# Designing a minibinder for an SMI1/KNR4 family protein

The target is an SMI1/KNR4 family protein from Streptomycetaceae.

Target sequence: MVIAALSQVLPTDCGVDEHVDWAAAEAKWGSGFPADFVAFMSAYGAGSLTRDIGILQPLSSDFEEETETARYTWEMEGGREALDVDPSHILAWGATGGGDILGWLTTHADPDAWPVLVWERGSAEFRIHGCGMTEFLRKLLLDEFPTYPISLDLRSADWRFVHWSVARDRRCAGLDTYTGLPR

Starting binder sequence: MTAQESLNYQVNRLIRLEMTDIDEAARRLGNFYEYIPRAFGATEEVYQAYIRARDDLIRRLRER

A model of the two together, with the target as the first chain:
Amino acid sequence: MVIAALSQVLPTDCGVDEHVDWAAAEAKWGSGFPADFVAFMSAYGAGSLTRDIGILQPLSSDFEEETETARYTWEMEGGREALDVDPSHILAWGATGGGDILGWLTTHADPDAWPVLVWERGSAEFRIHGCGMTEFLRKLLLDEFPTYPISLDLRSADWRFVHWSVARDRRCAGLDTYTGLPR
Amino acid sequence: MTAQESLNYQVNRLIRLEMTDIDEAARRLGNFYEYIPRAFGATEEVYQAYIRARDDLIRRLRER
């Protein structure tokens, strides 16, 4: 389980167990999910990473909408010609404030073998990364990609994850949603 | 998908991130807009779609 490596660089203190109904998620999407995503939903849940990356739980309308957007983008945009993938094998687990879409190629029967797929808005290109979601996030935070894979430069940010309910409660209390401090 | 629809979708992403810094959120929409004229044309109509989306973003963030 790779969540331990991520939790060394991304604190869990503002995470909340999402309590995803995995049986319902599997029925809806037609397959199980990677173990690292399951662990992520338990330790962090759905929310935002540093105000820049939205992470989506699989039964949310946002997950469905980002997945539909990713599939539409695949069919209608260039930058994918070397990647012979059926768009029905794309699931989107996130999106950035720069307009990038983050997902998986679900081409393997074992979900733990699904690589990360990124639509990078700045270049208008799809790229495959040979790692799972939590390893992708860890590499992103530690600047371990040879070419930075998203349109926002987050390499110097003070990284934290904030569950959507924590962010909501902070906003309603007049606090900064990211830091929890008075505005 | 139209330019307005694409910009509105990005506004919804920015709202979902629970941003509280309105100037930064607007800056990010402006950065996203840099690519819109390539996809939809560099027209006054497309620019006005951006202005409408930016105004909507700012209004929704102020109202939360």

Every structure and binding outcome here is computed, and none is measured in an experiment.

## 1. Arg16→Pro

Arg16, in the binder's first helix, rests against target Leu56 and forms salt bridges with Asp62 and Glu66. Is Arg16→Pro likely to make the binder stickier toward the target?

Result: No, it is predicted to be far less sticky, and no reliable bound structure emerges. Proline removes the positive charge and tends to disrupt helices, so either effect could be responsible.

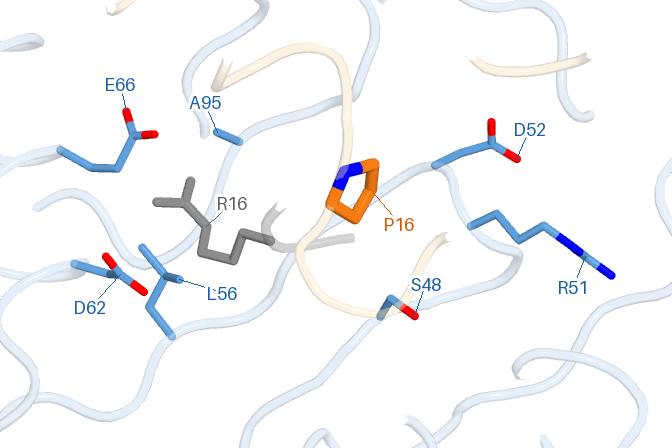
Arg16→Pro overlaid on the parent's pose, with the old side chain gray, the new one orange and target residues, including Leu56, Asp62 and Glu66, blue. Here and below, any dashes link polar atoms that lie close in one sampled model; the text counts only contacts that most of the models share.

## 2. Arg13→Glu

Binder Arg13 forms a salt bridge with target Glu66 and touches Ala95. How is binding affected by Arg13→Glu?

Result: Very negatively, by prediction. The variant cannot be placed on the target with confidence. Reversing the charge probably turns attraction to Glu66 into repulsion.

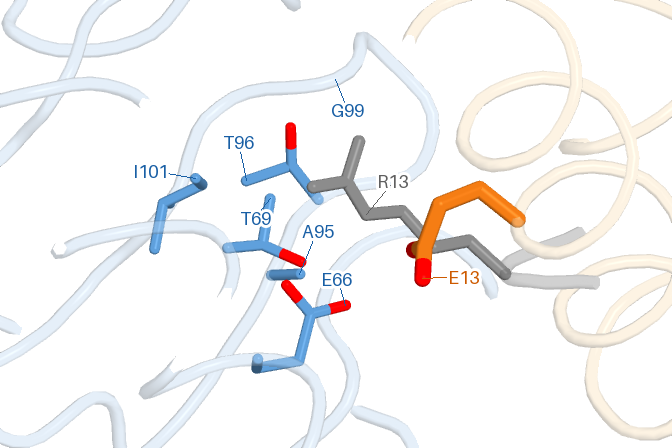
Arg13→Glu overlaid on the parent's pose, near target Glu66 and Ala95.

## 3. Asn31→Asp

Asn31, in the binder's second helix, has no consistent contact with the target. Does Asn31→Asp bring about stronger binding than that of the parent sequence?

Result: Yes, much stronger binding is predicted, and this variant becomes the parent sequence. The backbone of Asp31 hydrogen-bonds to target Arg121. Elsewhere, the backbone of binder Glu18 bonds to target Arg51, and binder Tyr35 meets target Ala124. A negative charge may suit the nearby arginine, but a backbone bond does not require aspartate, so the cause is uncertain.

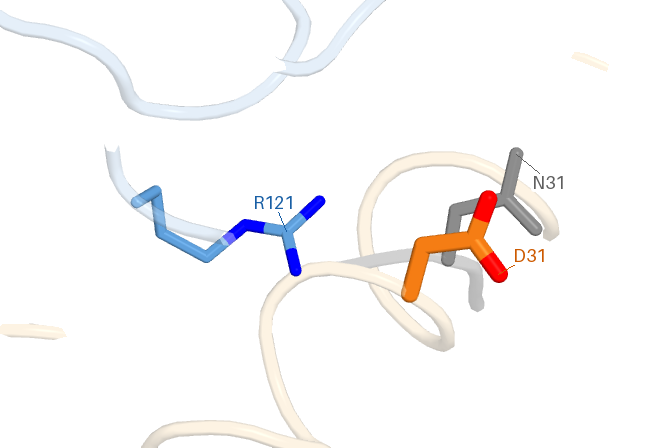
Asn31→Asp beside target Arg121.

## 4. Asp31→Gly

Binder Asp31 now bonds to target Arg121 through its backbone. Is Asp31→Gly likely to make the binder stickier?

Result: No, it is expected to be much less sticky, with no dependable bound arrangement. Glycine has the same backbone groups, but its flexibility may destabilize the helix that positions them.

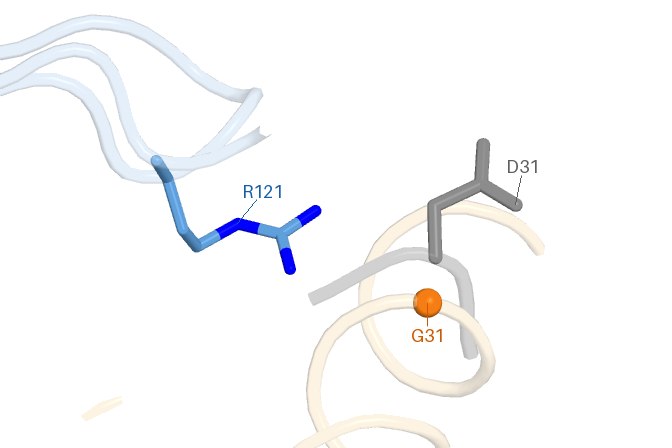
Asp31→Gly beside target Arg121.

## 5. Ser6→Leu

Ser6, early in the binder's first helix, makes no lasting target contact. How does Ser6→Leu affect binding?

Result: Positively, in the prediction, and the change is carried forward. Leu6 only grazes target Thr69, while binder Tyr9 gains packing and hydrogen bonds with target Glu66. Leucine favors helices more than serine does, so the benefit may come from steadying this segment.

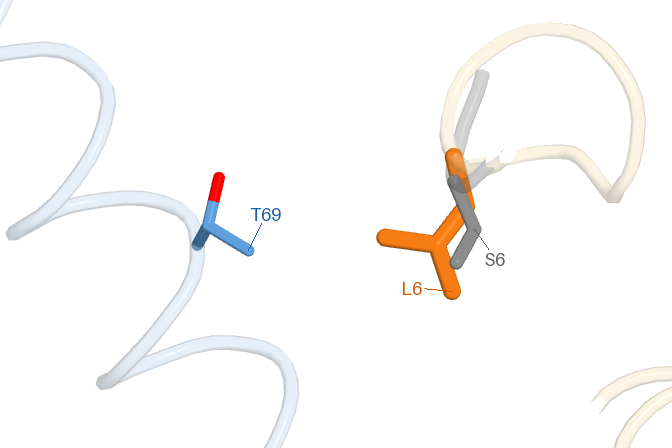
Ser6→Leu near target Thr69.

## 6. Leu6→Met

Binder Leu6 sits just within reach of target Thr69. Does Leu6→Met give stronger binding than the parent sequence has?

Result: No; predicted binding roughly matches the parent's, and leucine stays. Met6 lies against target Tyr72, while binder Tyr9 loses its contacts with target Glu66. These shifts may cancel, or either nonpolar, helix-friendly residue may simply suffice.

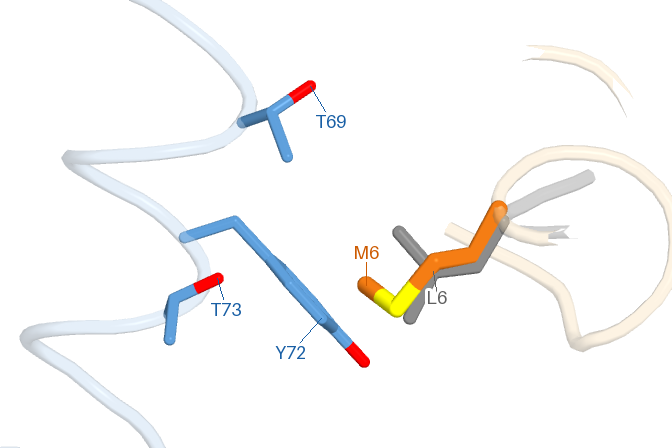
Leu6→Met with target Thr69, Tyr72 and Thr73.

## 7. Leu6→Glu

The parent sequence still has Leu6 brushing target Thr69. Is Leu6→Glu likely to make the binder stickier?

Result: No, it is predicted to be far less sticky. Glu6 skims target Tyr72 and Thr73, and binder Tyr9 loses its hold on target Glu66. The methionine variant tolerates that same loss, so a likelier cause is the added negative charge facing an acid-rich target helix.

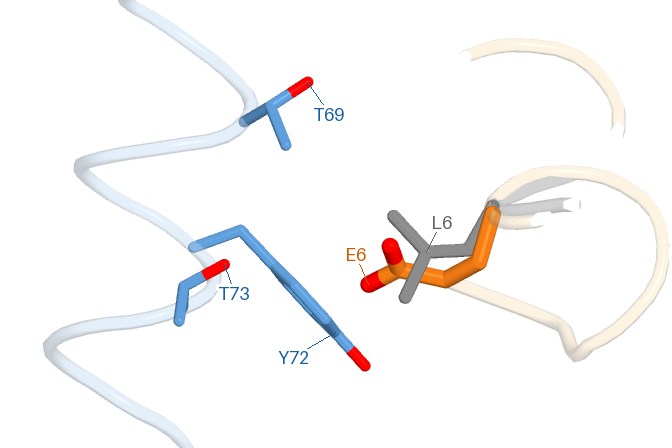
Leu6→Glu with target Thr69, Tyr72 and Thr73.

## 8. Leu17→Phe

Leu17, at the end of the binder's first helix, nestles against target Arg51, Asp52 and Ile53. How is binding affected by Leu17→Phe?

Result: Negatively, with a large predicted loss. The ring leaves Arg51 and extends to target Gly54, Thr96, Gly97 and Trp164, while binder Glu18 and Arg28 lose their hydrogen bonds to Arg51. The extra bulk seems to win contacts at the expense of its neighbors.

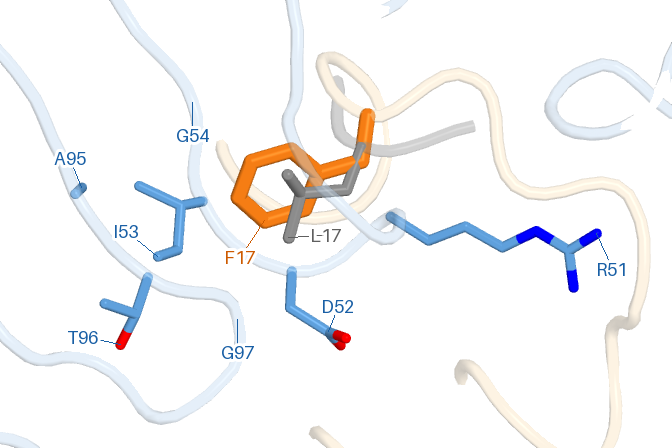
Leu17→Phe among target Arg51, Asp52, Ile53, Gly54, Thr96 and Gly97.

## 9. Arg28→Lys

Arg28, in the binder's second helix, forms a salt bridge with target Asp52, bonds to the backbone of Arg51 and touches Gly97 and Leu152. Does Arg28→Lys bring about stronger binding?

Result: No, modelled binding weakens. Lys28 keeps only the salt bridge. Charge alone appears insufficient, since arginine's broad, flat tip also offers packing and several hydrogen-bond donors.

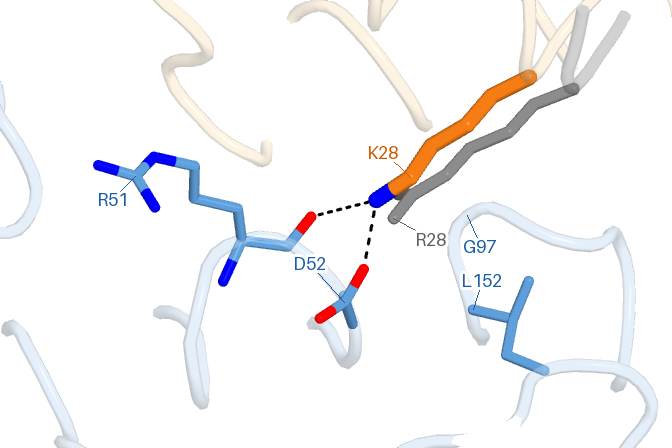
Arg28→Lys with target Arg51, Asp52, Gly97 and Leu152.

## 10. Arg13→Asp

In the current parent sequence, Arg13 pairs with target Glu66 and lies against Ala95 and Gly99. Is Arg13→Asp likely to make the binder stickier?

Result: No, it is expected to be less sticky. Asp13 still touches Ala95 but puts a negative charge near Glu66, which also loses contact with binder Tyr9. As with glutamate, trading a salt bridge for repulsion is the probable cost.

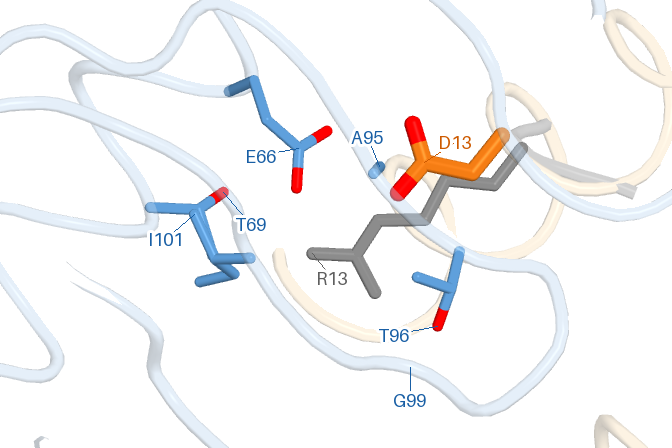
Arg13→Asp near target Glu66, Ala95 and Gly99.

## 11. Tyr35→Leu

Tyr35, in the binder's second helix, contacts target Met76, Glu77, Trp119 and Ala124, with a hydrogen bond to Glu77. How is binding affected by Tyr35→Leu?

Result: It isn't, really, according to the prediction, and tyrosine stays. Leu35 settles against target Arg121 and Ala124. This alternative packing apparently serves about as well as the ring and its hydrogen bond.

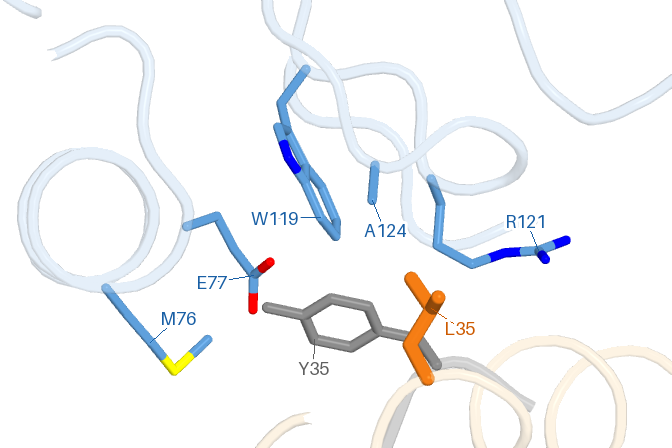
Tyr35→Leu with target Met76, Glu77, Trp119, Arg121 and Ala124.

## 12. Thr20→Trp

Thr20, in the loop after the binder's first helix, makes only glancing contact with target Arg51. Does Thr20→Trp strengthen binding relative to the parent sequence?

Result: No, predicted binding weakens. Trp20 hydrogen-bonds to target Asp176 and leans on both it and Arg183, but binder Glu18 and Arg28 lose their hydrogen bonds to target Arg51. Accommodating the large ring may shift the loop unfavorably.

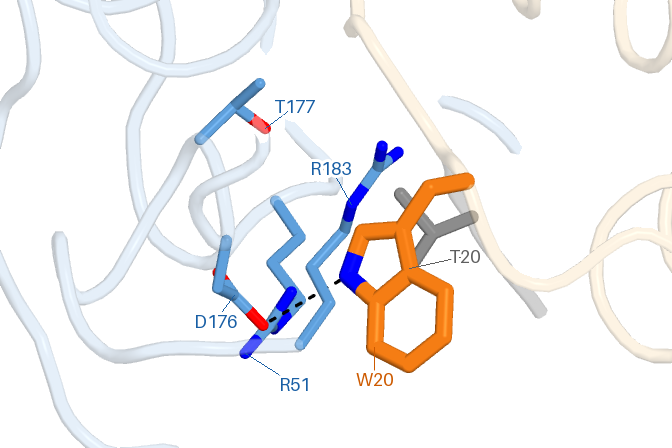
Thr20→Trp with target Arg51, Asp176, Thr177 and Arg183.

## 13. Tyr9→Val

Tyr9, in the binder's first helix, lies across target Glu65, Glu66 and Thr69, hydrogen-bonding to the side chain and backbone of Glu66. Is Tyr9→Val likely to make the binder stickier?

Result: Yes, it is predicted to be stickier, and it becomes the parent sequence. Val9 touches only Glu65. However, binder Asn12 gains a hydrogen bond to target Glu65, binder Arg13 presses against target Glu66, and binder Phe40 reaches target Tyr72. The smaller side chain may let the surrounding residues fit better.

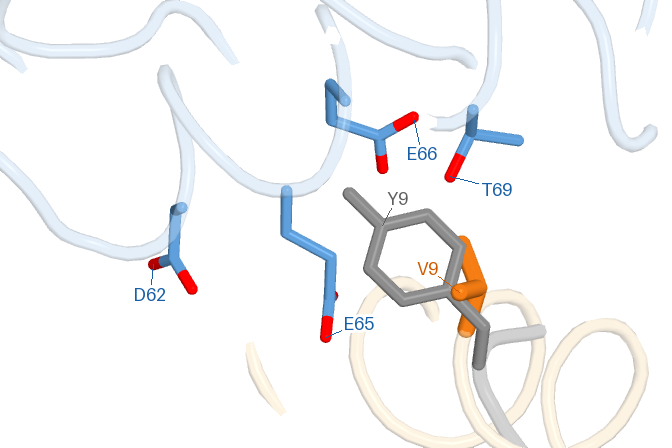
Tyr9→Val with target Asp62, Glu65, Glu66 and Thr69.

## 14. Leu17→Tyr

Binder Leu17 still sits against target Arg51, Asp52 and Ile53. What does Leu17→Tyr do to binding?

Result: The computed effect is negative. Tyr17 keeps those contacts, adds target Gly54, Thr96 and Gly97, and hydrogen-bonds to the backbones of Gly54 and Ala95. Yet binder Arg28 loses its bond to target Arg51, and binder Arg13 and Glu18 lose some packing. As with phenylalanine, the ring probably crowds the site.

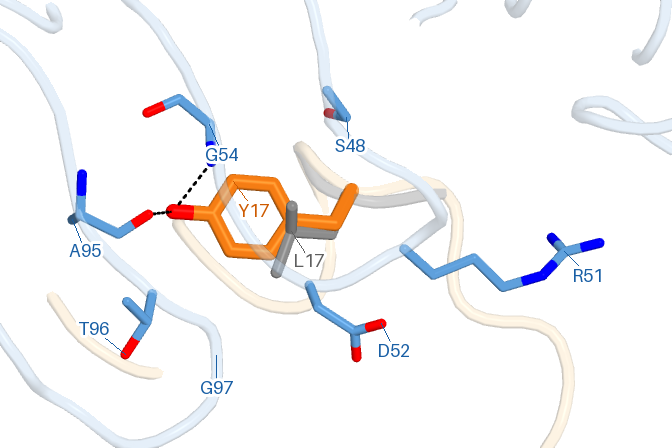
Leu17→Tyr among target Arg51, Asp52, Gly54, Ala95, Thr96 and Gly97.

## 15. Arg38→His

Arg38, in the binder's second helix, scarcely reaches target Ala124. Does Arg38→His bring about stronger binding?

Result: No; modelled binding is about level with the parent's, and arginine stays. His38 forms a hydrogen bond to target Glu77, which may do little more than replace bonds to water.

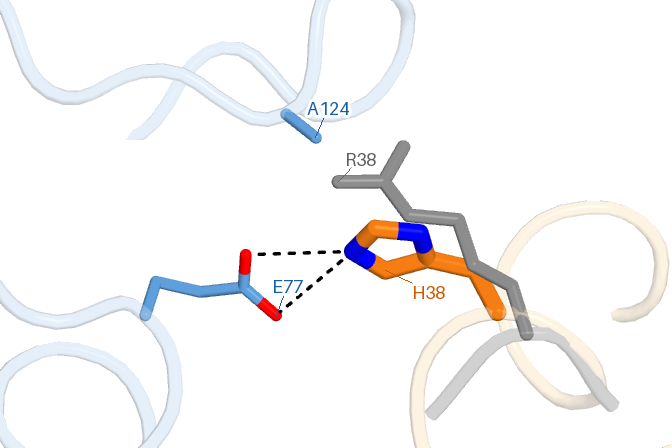
Arg38→His near target Glu77 and Ala124.

## 16. Asp31→Asn

Binder Asp31 retains its backbone hydrogen bond to target Arg121. Is Asp31→Asn, which restores the starting residue, likely to make the binder stickier?

Result: No, predicted stickiness is about unchanged, and aspartate stays. Asn31 now makes the same backbone bond, so the negative charge appears dispensable here. The contacts do not explain why aspartate helps so much in variant 3. Perhaps binder Leu6 and Val9 now support the same fit without it.

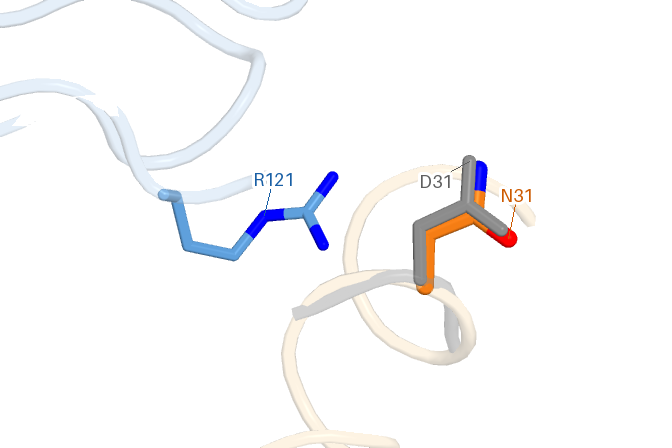
Asp31→Asn beside target Arg121.

## What this target wants from a binder

The best design is variant 13, carrying Ser6→Leu + Tyr9→Val + Asn31→Asp. It is predicted to bind far better than the start, and its interface is modelled with confidence.

Final binder sequence: MTAQELLNVQVNRLIRLEMTDIDEAARRLGDFYEYIPRAFGATEEVYQAYIRARDDLIRRLRER

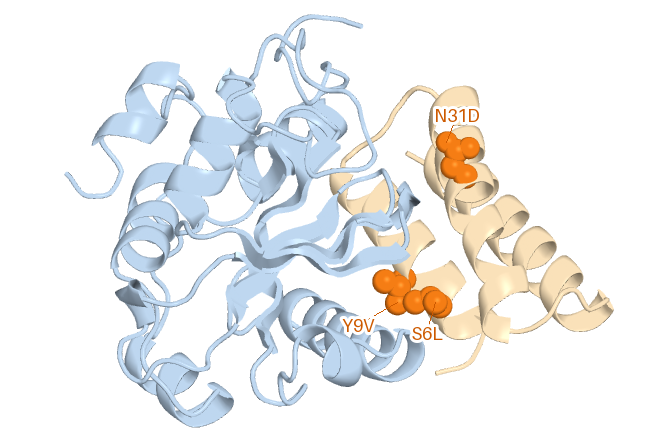
The final complex, with the target pale blue, the binder pale orange and the side chains that differ from the start as orange spheres.

The predictions favor binder arginines facing the target's acids: Arg13 at Glu66, Arg16 at Asp62 and Glu66, and Arg28 at Asp52, where lysine falls short. They prefer leucine at binder position 17 and threonine at 20 to the aromatic residues tried, all of which cost the hydrogen bond from binder Arg28 to target Arg51. Binder Gln10, Leu14, Glu18 and Phe32 also line the interface, though no variant tests them.

On the binder's first helix, the predictions also favor leucine or methionine at position 6 and compact valine over tyrosine at 9. Position 31 accepts aspartate or asparagine in the final design, while 35 tolerates leucine and 38 tolerates histidine.

They argue against acids at binder positions 6 and 13, proline at 16 and glycine at 31. Across these variants, extra contacts from a new side chain are a poor guide to predicted binding unless its neighbors' contacts are weighed too.